# A nanobody against YoeB, variant by variant

The starting design is a 124-residue nanobody that sits across a helix, strands and loops of YoeB, a putative mRNA interferase from Pseudomonadota.

Target sequence: MNLLWTQDAWEEYLYWQKTDKRVVKKINALIKDAARSPFKGLGKPEPLKENLSGWWSRHITGEHRLVYRVQGEDGDRVLTVAQCRYHY

Starting nanobody: QVQLQESGGGLVQAGGSLRLSCTTSGFVFGLYILSWFRQAPGEEREFVGEIKSGDGSTRYADSVKGRFTISRDNAKNTFYLQMNSLKTEDTAVYYCARLTYYNGRNRLEKYDPWGQGTQVTVSS

Modelled complex:
């Protein structure tokens, strides 16, 4: 599975790398788990609604959420991270 | 690239109407609050209003309540400022901007990016 970051999500990930490596470790675990099991597992995965339909959310810590989407089939799947700081 | 581009400015008579557009690209539209600001010559940039693009809820500055309406078209990644009952004091450069830091309870006003601006001139 390929991993794609939006520009916003990548800047948020870099923010965490500079400020709190415990949060980075949690984000990494959530991404790894979402790649294996997109719709269940760690962080209370929930589907988002309305204009964000197709996107999923998992809890990182506090007010922070991992927003991601899995698209494609049969070995060409892409996990896209759209947010990993703050809450939508 | 994350971008915002305004259009629709121009000259209009007092009491008239004008609709501004802000076309966005390079980000997930539904995750952000999108805002309109304006700046008259020699003055500071002033908040006009905002829309939470995810659910469509809006908020306005007191000076424009009841006259201006913000709306969105999610399929086009575009939001609008409908300006009615225009007054000469509404004359300004209008900017759209994206709020990049928001968490339900705590709001840091950090806008990134800004559009280039569009001139609105209201003649008496």
């Amino acid at each position: 599975m390929n991993l794609l970051w939006t520009q916003d999500a990548w800047e948020e990930y870099l923010y965490w790398q500079k400020t709190d490596k415990r949060v980075v470790k949690k984000i990494n675990a959530l991404i790894k788990d979402a790649a294996r099991s997109p719709f269940k597992g760690l962080g209370k995965p929930e589907p988002l609604k309305e204009n964000l339909s197709g996107w999923w959310s998992r809890h990182i810590t506090g007010e922070h959420r991992l927003v991601y989407r899995v698209q494609g089939e049969d070995g060409d799947r892409v996990l896209t991270v759209a947010q990993c700081r703050y809450h939508y | 690239q994350v971008q915002l581009q305004e259009s629709g400015g121009g000259l209009v008579q007092a009491g008239g109407s004008l609709r501004l557009s802000c076309t966005t690209s390079g980000f997930v539209f539904g995750l952000y609050i999108l805002s309109w600001f304006r700046q008259a010559p020699g003055e500071e940039r002033e908040f006009v209003g905002e829309i939470k693009s995810g659910d469509g809820s809006t908020r306005y500055a007191d000076s424009v309540k009841g006259r201006f309406t913000i709306s969105r078209d999610n399929a086009k990644n575009t939001f609008y400022l409908q300006m009615n009952s225009l007054k000469t004091e509404d004359t300004a450069v209008y900017y759209c901007a994206r709020l990049t830091y928001y968490n339900g309870r705590n709001r840091l006003e950090k806008y990134d990016p800004w559009g280039q601006g569009t001139q609105v001139t209201v003649s008496s």

Residues are numbered sequentially along each chain, not by an antibody scheme. All structures and changes in binding are computed predictions, unconfirmed by measurement.

In the binder's CDR1, V28 rests against target W55, L31 lies against target L52 and A82, and Y32 hydrogen-bonds to target D8. Target N51 forms hydrogen bonds with the backbone of CDR2 residues S53 and G54 and with framework residue N74. In CDR3, R98 makes a salt bridge with target D8, Y101 and N103 meet target Y86, and N103 also hydrogen-bonds to target E63.

Each variant is built from, and compared with, the best design so far, called the reference. All mutations are in the binder.

## F27I

Here F27I is examined. Predicted binding to the target is greatly diminished by it. F27 in CDR1 only grazes target D8, yet with isoleucine in its place the nanobody cannot be positioned reliably on the target. So faint a contact does not explain the loss. The aromatic ring may instead support the shape of CDR1 in a way that a branched aliphatic side chain cannot. The starting design remains the reference.

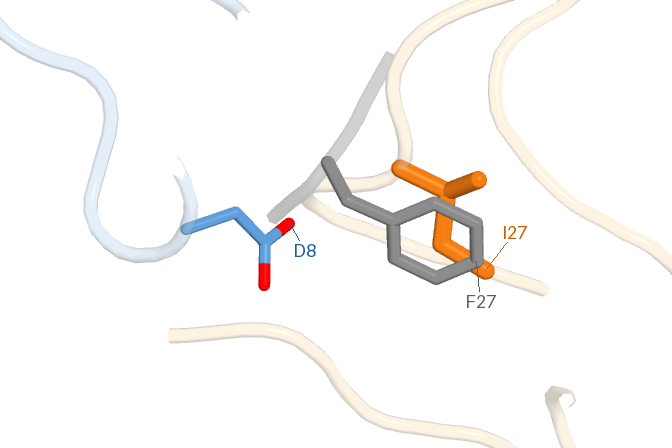
F27I near target D8, overlaid on the reference pose, with the old side chain gray, the new one orange and the target blue. Throughout, dashed lines are the polar contacts of just the one model drawn; a bond that most other predictions lack is treated as absent in the text.

## Y101F and Y102F

In terms of predicted binding, the pair Y101F and Y102F is neither a clear gain nor a clear loss relative to the reference. Each mutation removes a hydroxyl from a CDR3 ring. F101 lies against target Y86 as the tyrosine does, while position 102 stays peripheral, brushing target Y86 but no longer H87. Neither hydroxyl appears important here, and the mutations are not carried forward.

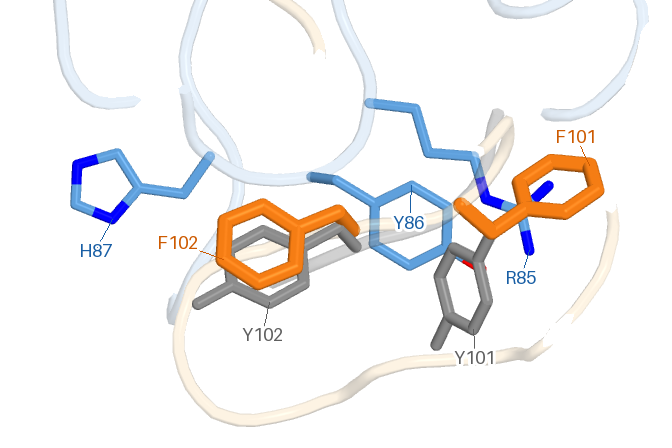
Y101F and Y102F beside target R85, Y86 and H87.

## T100R and Y102L

In comparison to the reference, the binder carrying T100R and Y102L shows a gain in predicted affinity. T100 in CDR3 has no lasting contact with the target, whereas arginine forms salt bridges with target D8 and E11. A long, positively charged side chain is a natural partner for this acidic helix.

L102 skims target Y86 and H87 much as tyrosine does. The arginine is therefore the likelier source of the gain, although the variant does not separate the two. Both mutations enter the reference.

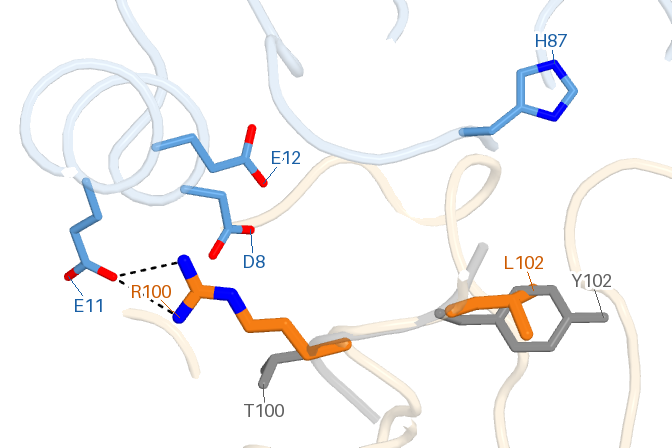
T100R and Y102L with target D8, E11, E12 and H87.

## G30A, G54S and L102Y

Once G30A, G54S and L102Y are made, the modelled interaction with the target is strengthened. G30 in CDR1 hardly reaches target N51 and L52, but alanine, with its added methyl group, packs against both. In CDR2, S54 retains a backbone hydrogen bond to target N51. The restored Y102 makes no steady contact.

The new packing is the most visible explanation, and replacing two glycines may also stiffen the loops, but no single mutation can be credited. This variant becomes the reference.

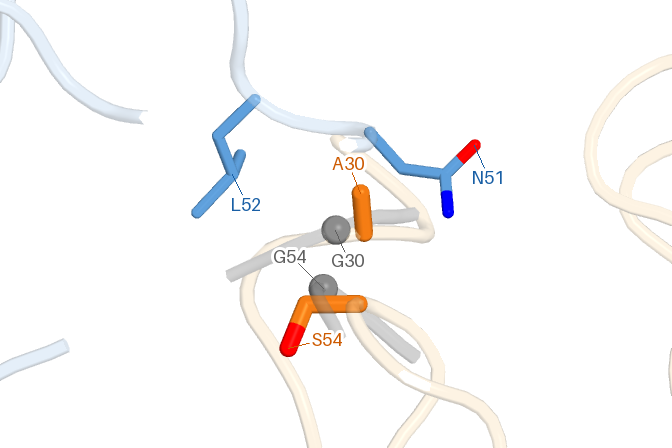
G30A and G54S beside target N51 and L52.

## A30V, S54Y and R100K

Next to the reference, the variant with A30V, S54Y and R100K is predicted to bind the target worse. V30 gives up alanine's packing against target N51 and L52 and only brushes target L48. Y54 trades the hydrogen bond to target N51 for contact with target L48, K49 and Y88, including a hydrogen bond to the K49 backbone. K100 forms salt bridges with target D8 and E11, whereas R100 in this reference pairs with D8 and E12 and also lies against D8.

Elsewhere, binder V28 gains contact with target A82, but binder L31 and N74 lose their packing on target L52 and N51, respectively. The bulkier residues may pry the binder away from that loop, at a cost the new contacts do not repay. The reference stands.

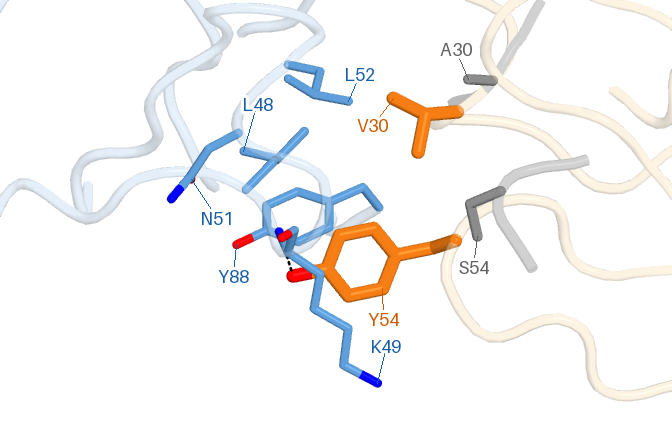
A30V and S54Y among target L48, K49, N51, L52 and Y88.

## F27R, A30L and S54Q

If F27R, A30L and S54Q are made, the binder is expected to bind the target far worse. No dependable bound arrangement emerges, so the new contacts are unknown. Arginine puts a charge in place of the ring at 27, while leucine and glutamine enlarge two small residues next to target N51. Disruption of CDR1 and crowding are both plausible, and none of the mutations is kept.

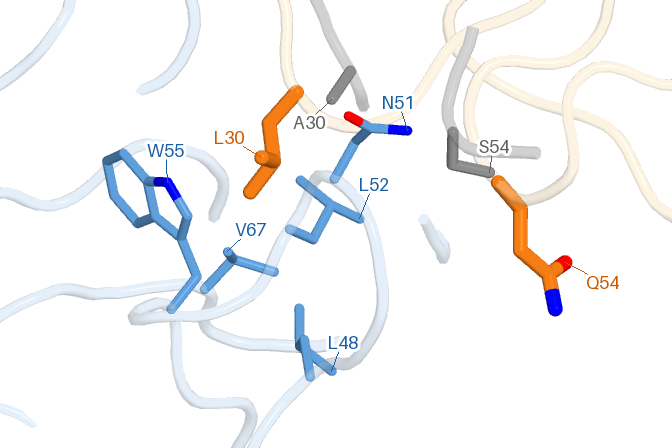
A30L and S54Q overlaid on the reference pose, with target L48, N51, L52, W55 and V67.

## V28I and Y101L

Here V28I and Y101L are examined together. Computed binding is diminished by them. Both positions keep their partners, with I28 against target W55 and L101 against target Y86. Binder N74 gains a hydrogen bond to target N51, while binder L31 loses contact with target Y88. The altered shapes may fit less well, but the contacts do not reveal which mutation is responsible. The reference is unchanged.

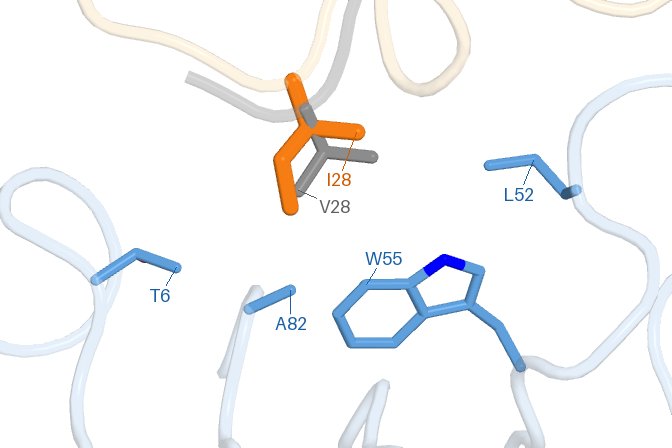
V28I with target T6, L52, W55 and A82.

## A30W, Y32K and Y101M

In terms of predicted binding, the combination of A30W, Y32K and Y101M is a large step backward from the reference. There, A30 fits against target N51 and L52, Y32 hydrogen-bonds to target D8, and Y101 meets target Y86. The variant has no trustworthy pose to compare with this. Tryptophan may be too large for the space alanine occupies, and any attraction between lysine and target D8 is evidently not enough to rescue the combination. All three are set aside.

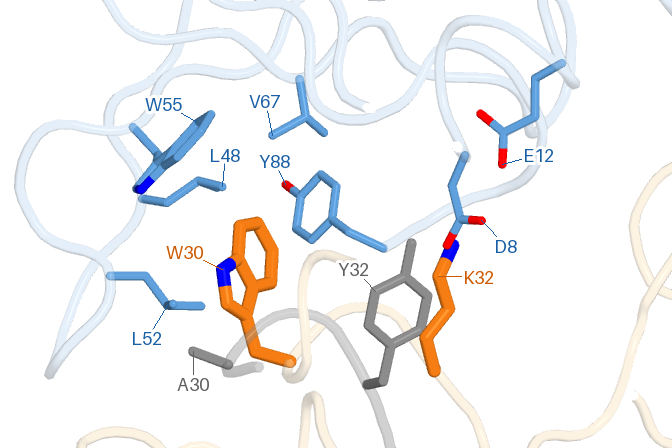
A30W and Y32K with target D8, E12, L48, L52, W55, V67 and Y88.

## Y32H

In comparison to the reference, the binder carrying Y32H shows a loss of predicted affinity. The tyrosine in CDR1 hydrogen-bonds to target D8, but histidine makes only glancing contact with it. Histidine can also donate a hydrogen bond, so the likely difficulty is its shorter reach. Y32 is retained.

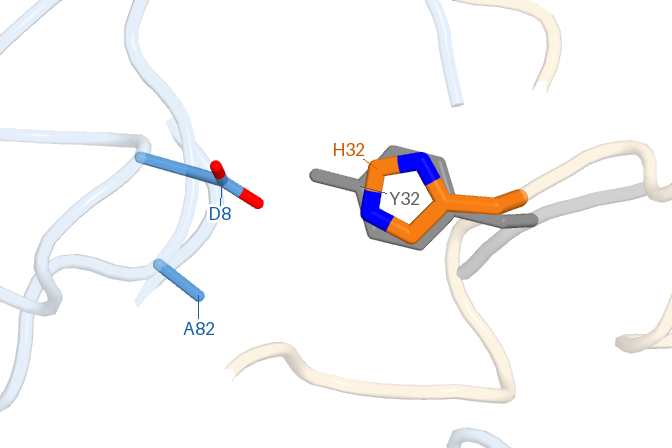
Y32H near target D8 and A82.

## A30I, Y32N and Y101F

Once A30I, Y32N and Y101F are made, the modelled interaction is undermined. The nanobody shifts on the target, and I30 meets target W55 instead of N51 and L52. N32 has no stable contact, consistent with a need for reach at that position, while F101 still rests on target Y86.

Binder L31 also loses its packing on target L52, and binder S54 and N74 lose their hold on target N51. Because Y101F was tolerated in an earlier pair, the CDR1 mutations are the likelier cause. The reference stays as it is.

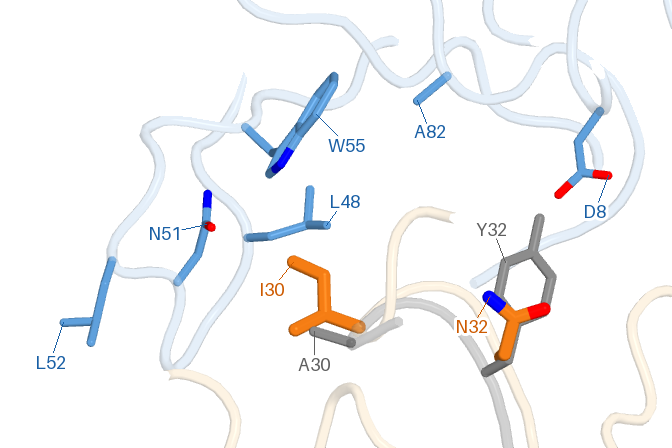
A30I and Y32N with target D8, L48, N51, L52, W55 and A82.

## V28W

Next to the reference, the V28W variant is predicted to bind far worse. Valine sits against target W55, and with tryptophan no convincing complex is found. Both side chains are hydrophobic, so size and shape probably matter. A snug site would also fit the poorer result of the variant containing V28I. V28 stays.

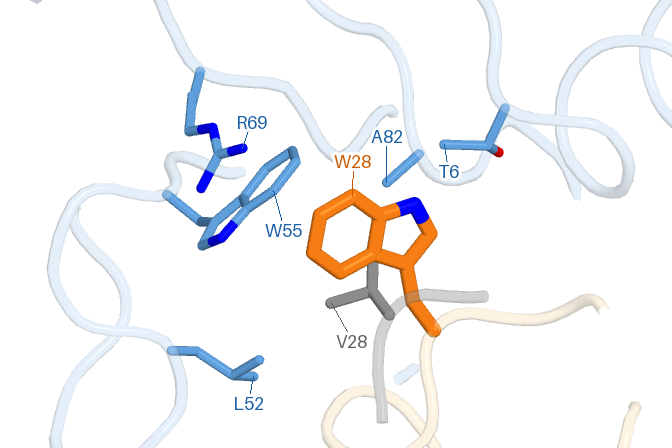
V28W among target T6, L52, W55, R69 and A82.

## Y102L and K110D

If Y102L and K110D are made, the binder is expected to bind the target better. Y102 has no persistent contact in the reference, whereas leucine now settles against the ring of target Y86, a suitable surface for a nonpolar side chain. Binder R100 also gains packing against target E12.

Position 110 in CDR3 makes no steady contact as either lysine or aspartate, so any effect of the charge reversal is presumably indirect. Leucine at 102 only skimmed the target in an earlier variant, which suggests that its fit depends on its surroundings. Both mutations pass into the reference, their separate shares unresolved.

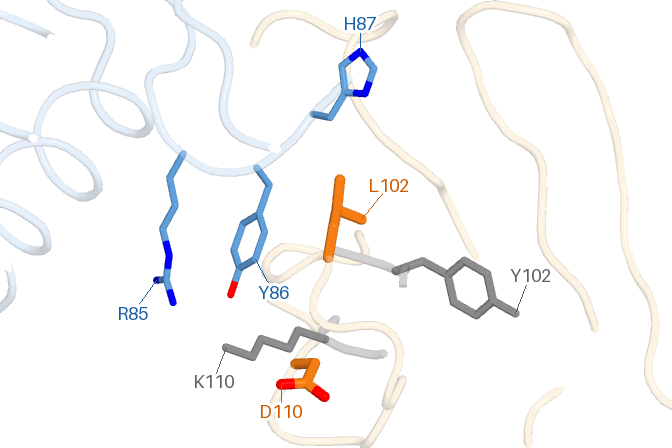
Y102L and K110D with target R85, Y86 and H87.

## R100N and N103D

Here R100N and N103D are examined. Predicted binding is sharply diminished by the pair. In the reference, R100 forms salt bridges with target D8, E11 and E12, lies along D8 and E12, and hydrogen-bonds to the D8 backbone. The short, neutral asparagine keeps none of this.

D103 loses a light touch on target Y86 and adds negative charge to a loop that faces an acidic helix. Removal of the arginine probably dominates, though it is not tested alone. Neither mutation is kept.

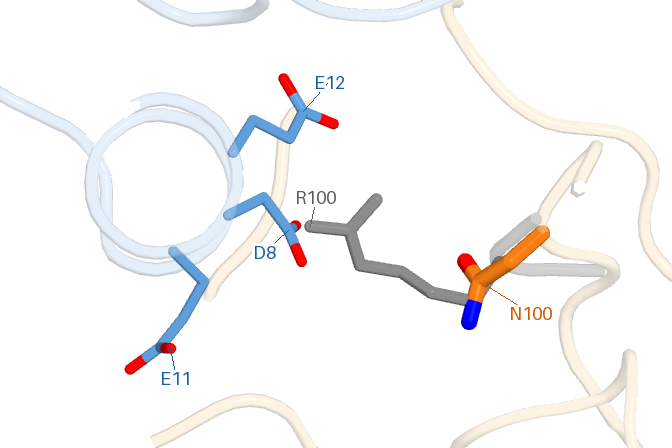
R100N beside target D8, E11 and E12.

## S53A

In terms of computed binding, S53A is an improvement over the reference. Serine and alanine at this CDR2 position both make only marginal contact with target N51, so the contacts do not explain the gain. Removing the hydroxyl may favor a suitable loop conformation. A53 joins the reference.

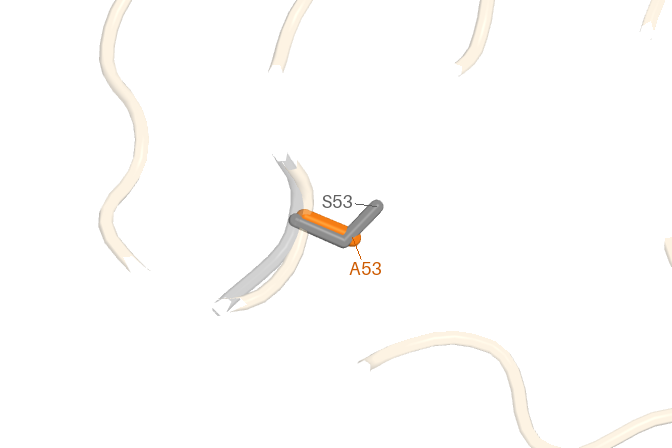
S53A, with no target residue close enough to be drawn.

## F27W and A53S

In comparison to the reference, the binder carrying F27W and A53S shows a large loss of predicted affinity. F27 and A53 merely brush target D8 and N51, respectively, yet the variant cannot be placed with confidence. A53S reverses a favorable mutation and probably accounts for part of the loss. The resemblance to the other variants at 27 suggests that even another aromatic residue cannot stand in for phenylalanine. The reference holds.

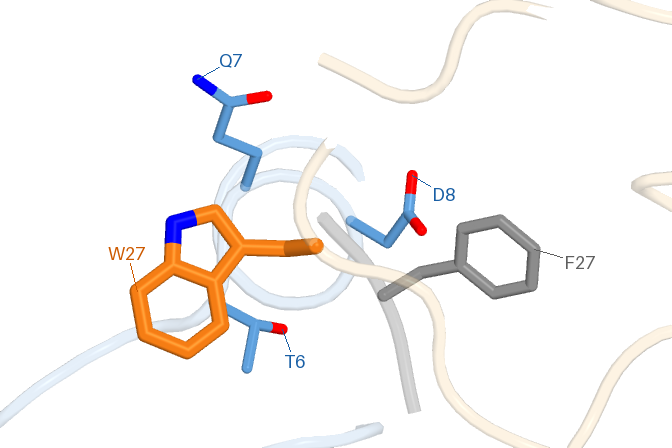
F27W near target T6, Q7 and D8.

## Y101S and L102F

Once Y101S and L102F are made, the predicted interaction is weakened. In this reference, Y101 only lightly contacts target E11, R85 and Y86, while L102 packs against Y86. In the variant, S101 takes up contact with target Y86 and F102 has no steady partner. A small polar serine is plausibly a poor substitute for leucine against that ring, although the two effects cannot be separated. Neither mutation is carried forward.

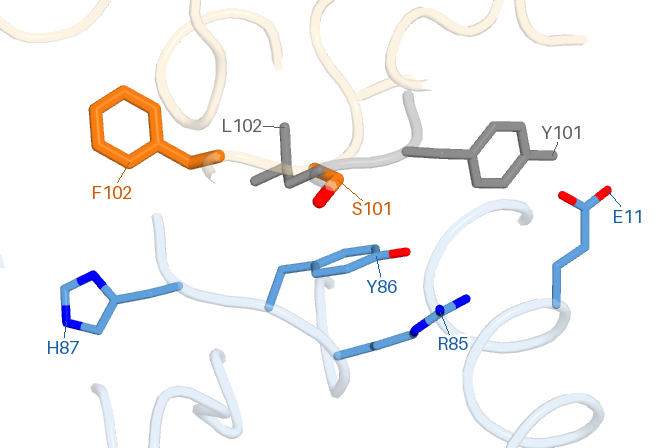
Y101S and L102F with target E11, R85, Y86 and H87.

## The design with G30A, S53A, G54S, T100R, Y102L and K110D

The best design in the series is the reference established by S53A. Its predicted binding is far better than that of the start, and its interface is modelled with confidence.

Final nanobody: QVQLQESGGGLVQAGGSLRLSCTTSGFVFALYILSWFRQAPGEEREFVGEIKASDGSTRYADSVKGRFTISRDNAKNTFYLQMNSLKTEDTAVYYCARLRYLNGRNRLEDYDPWGQGTQVTVSS

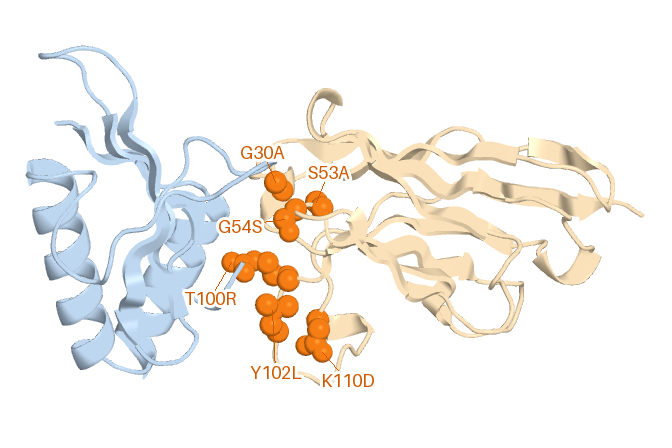
The whole final complex, with the target pale blue, the binder pale orange and the side chains that differ from the start as orange spheres.

## What YoeB wants from a binder

At the target's acidic helix, the predictions favor long, positively charged side chains and a hydrogen-bond donor with enough reach. Binder R100 engages target D8, E11 and E12, while binder R98 and Y32 also hold D8. Binder D112 remains close to target E11, a possible repulsion that no mutation tests directly.

Around target N51, L52 and W55, they favor closely fitting side chains of modest size. The binder uses valine at 28, alanine at 30 and leucine at 31, the last also reaching target V67, A82 and Y88. Binder N74 and the backbone of S54 hold target N51, and alanine is preferred to serine at 53. At target Y86, the favored partner is binder L102, in a design that also carries D110.

The predictions argue against shortening binder Y32, enlarging V28 or replacing F27, even though F27 scarcely meets the target. On the less direct evidence of combined mutations, they also disfavor bulky residues at 30 and 54, nonaromatic residues at 101, and the loss of arginine at 100.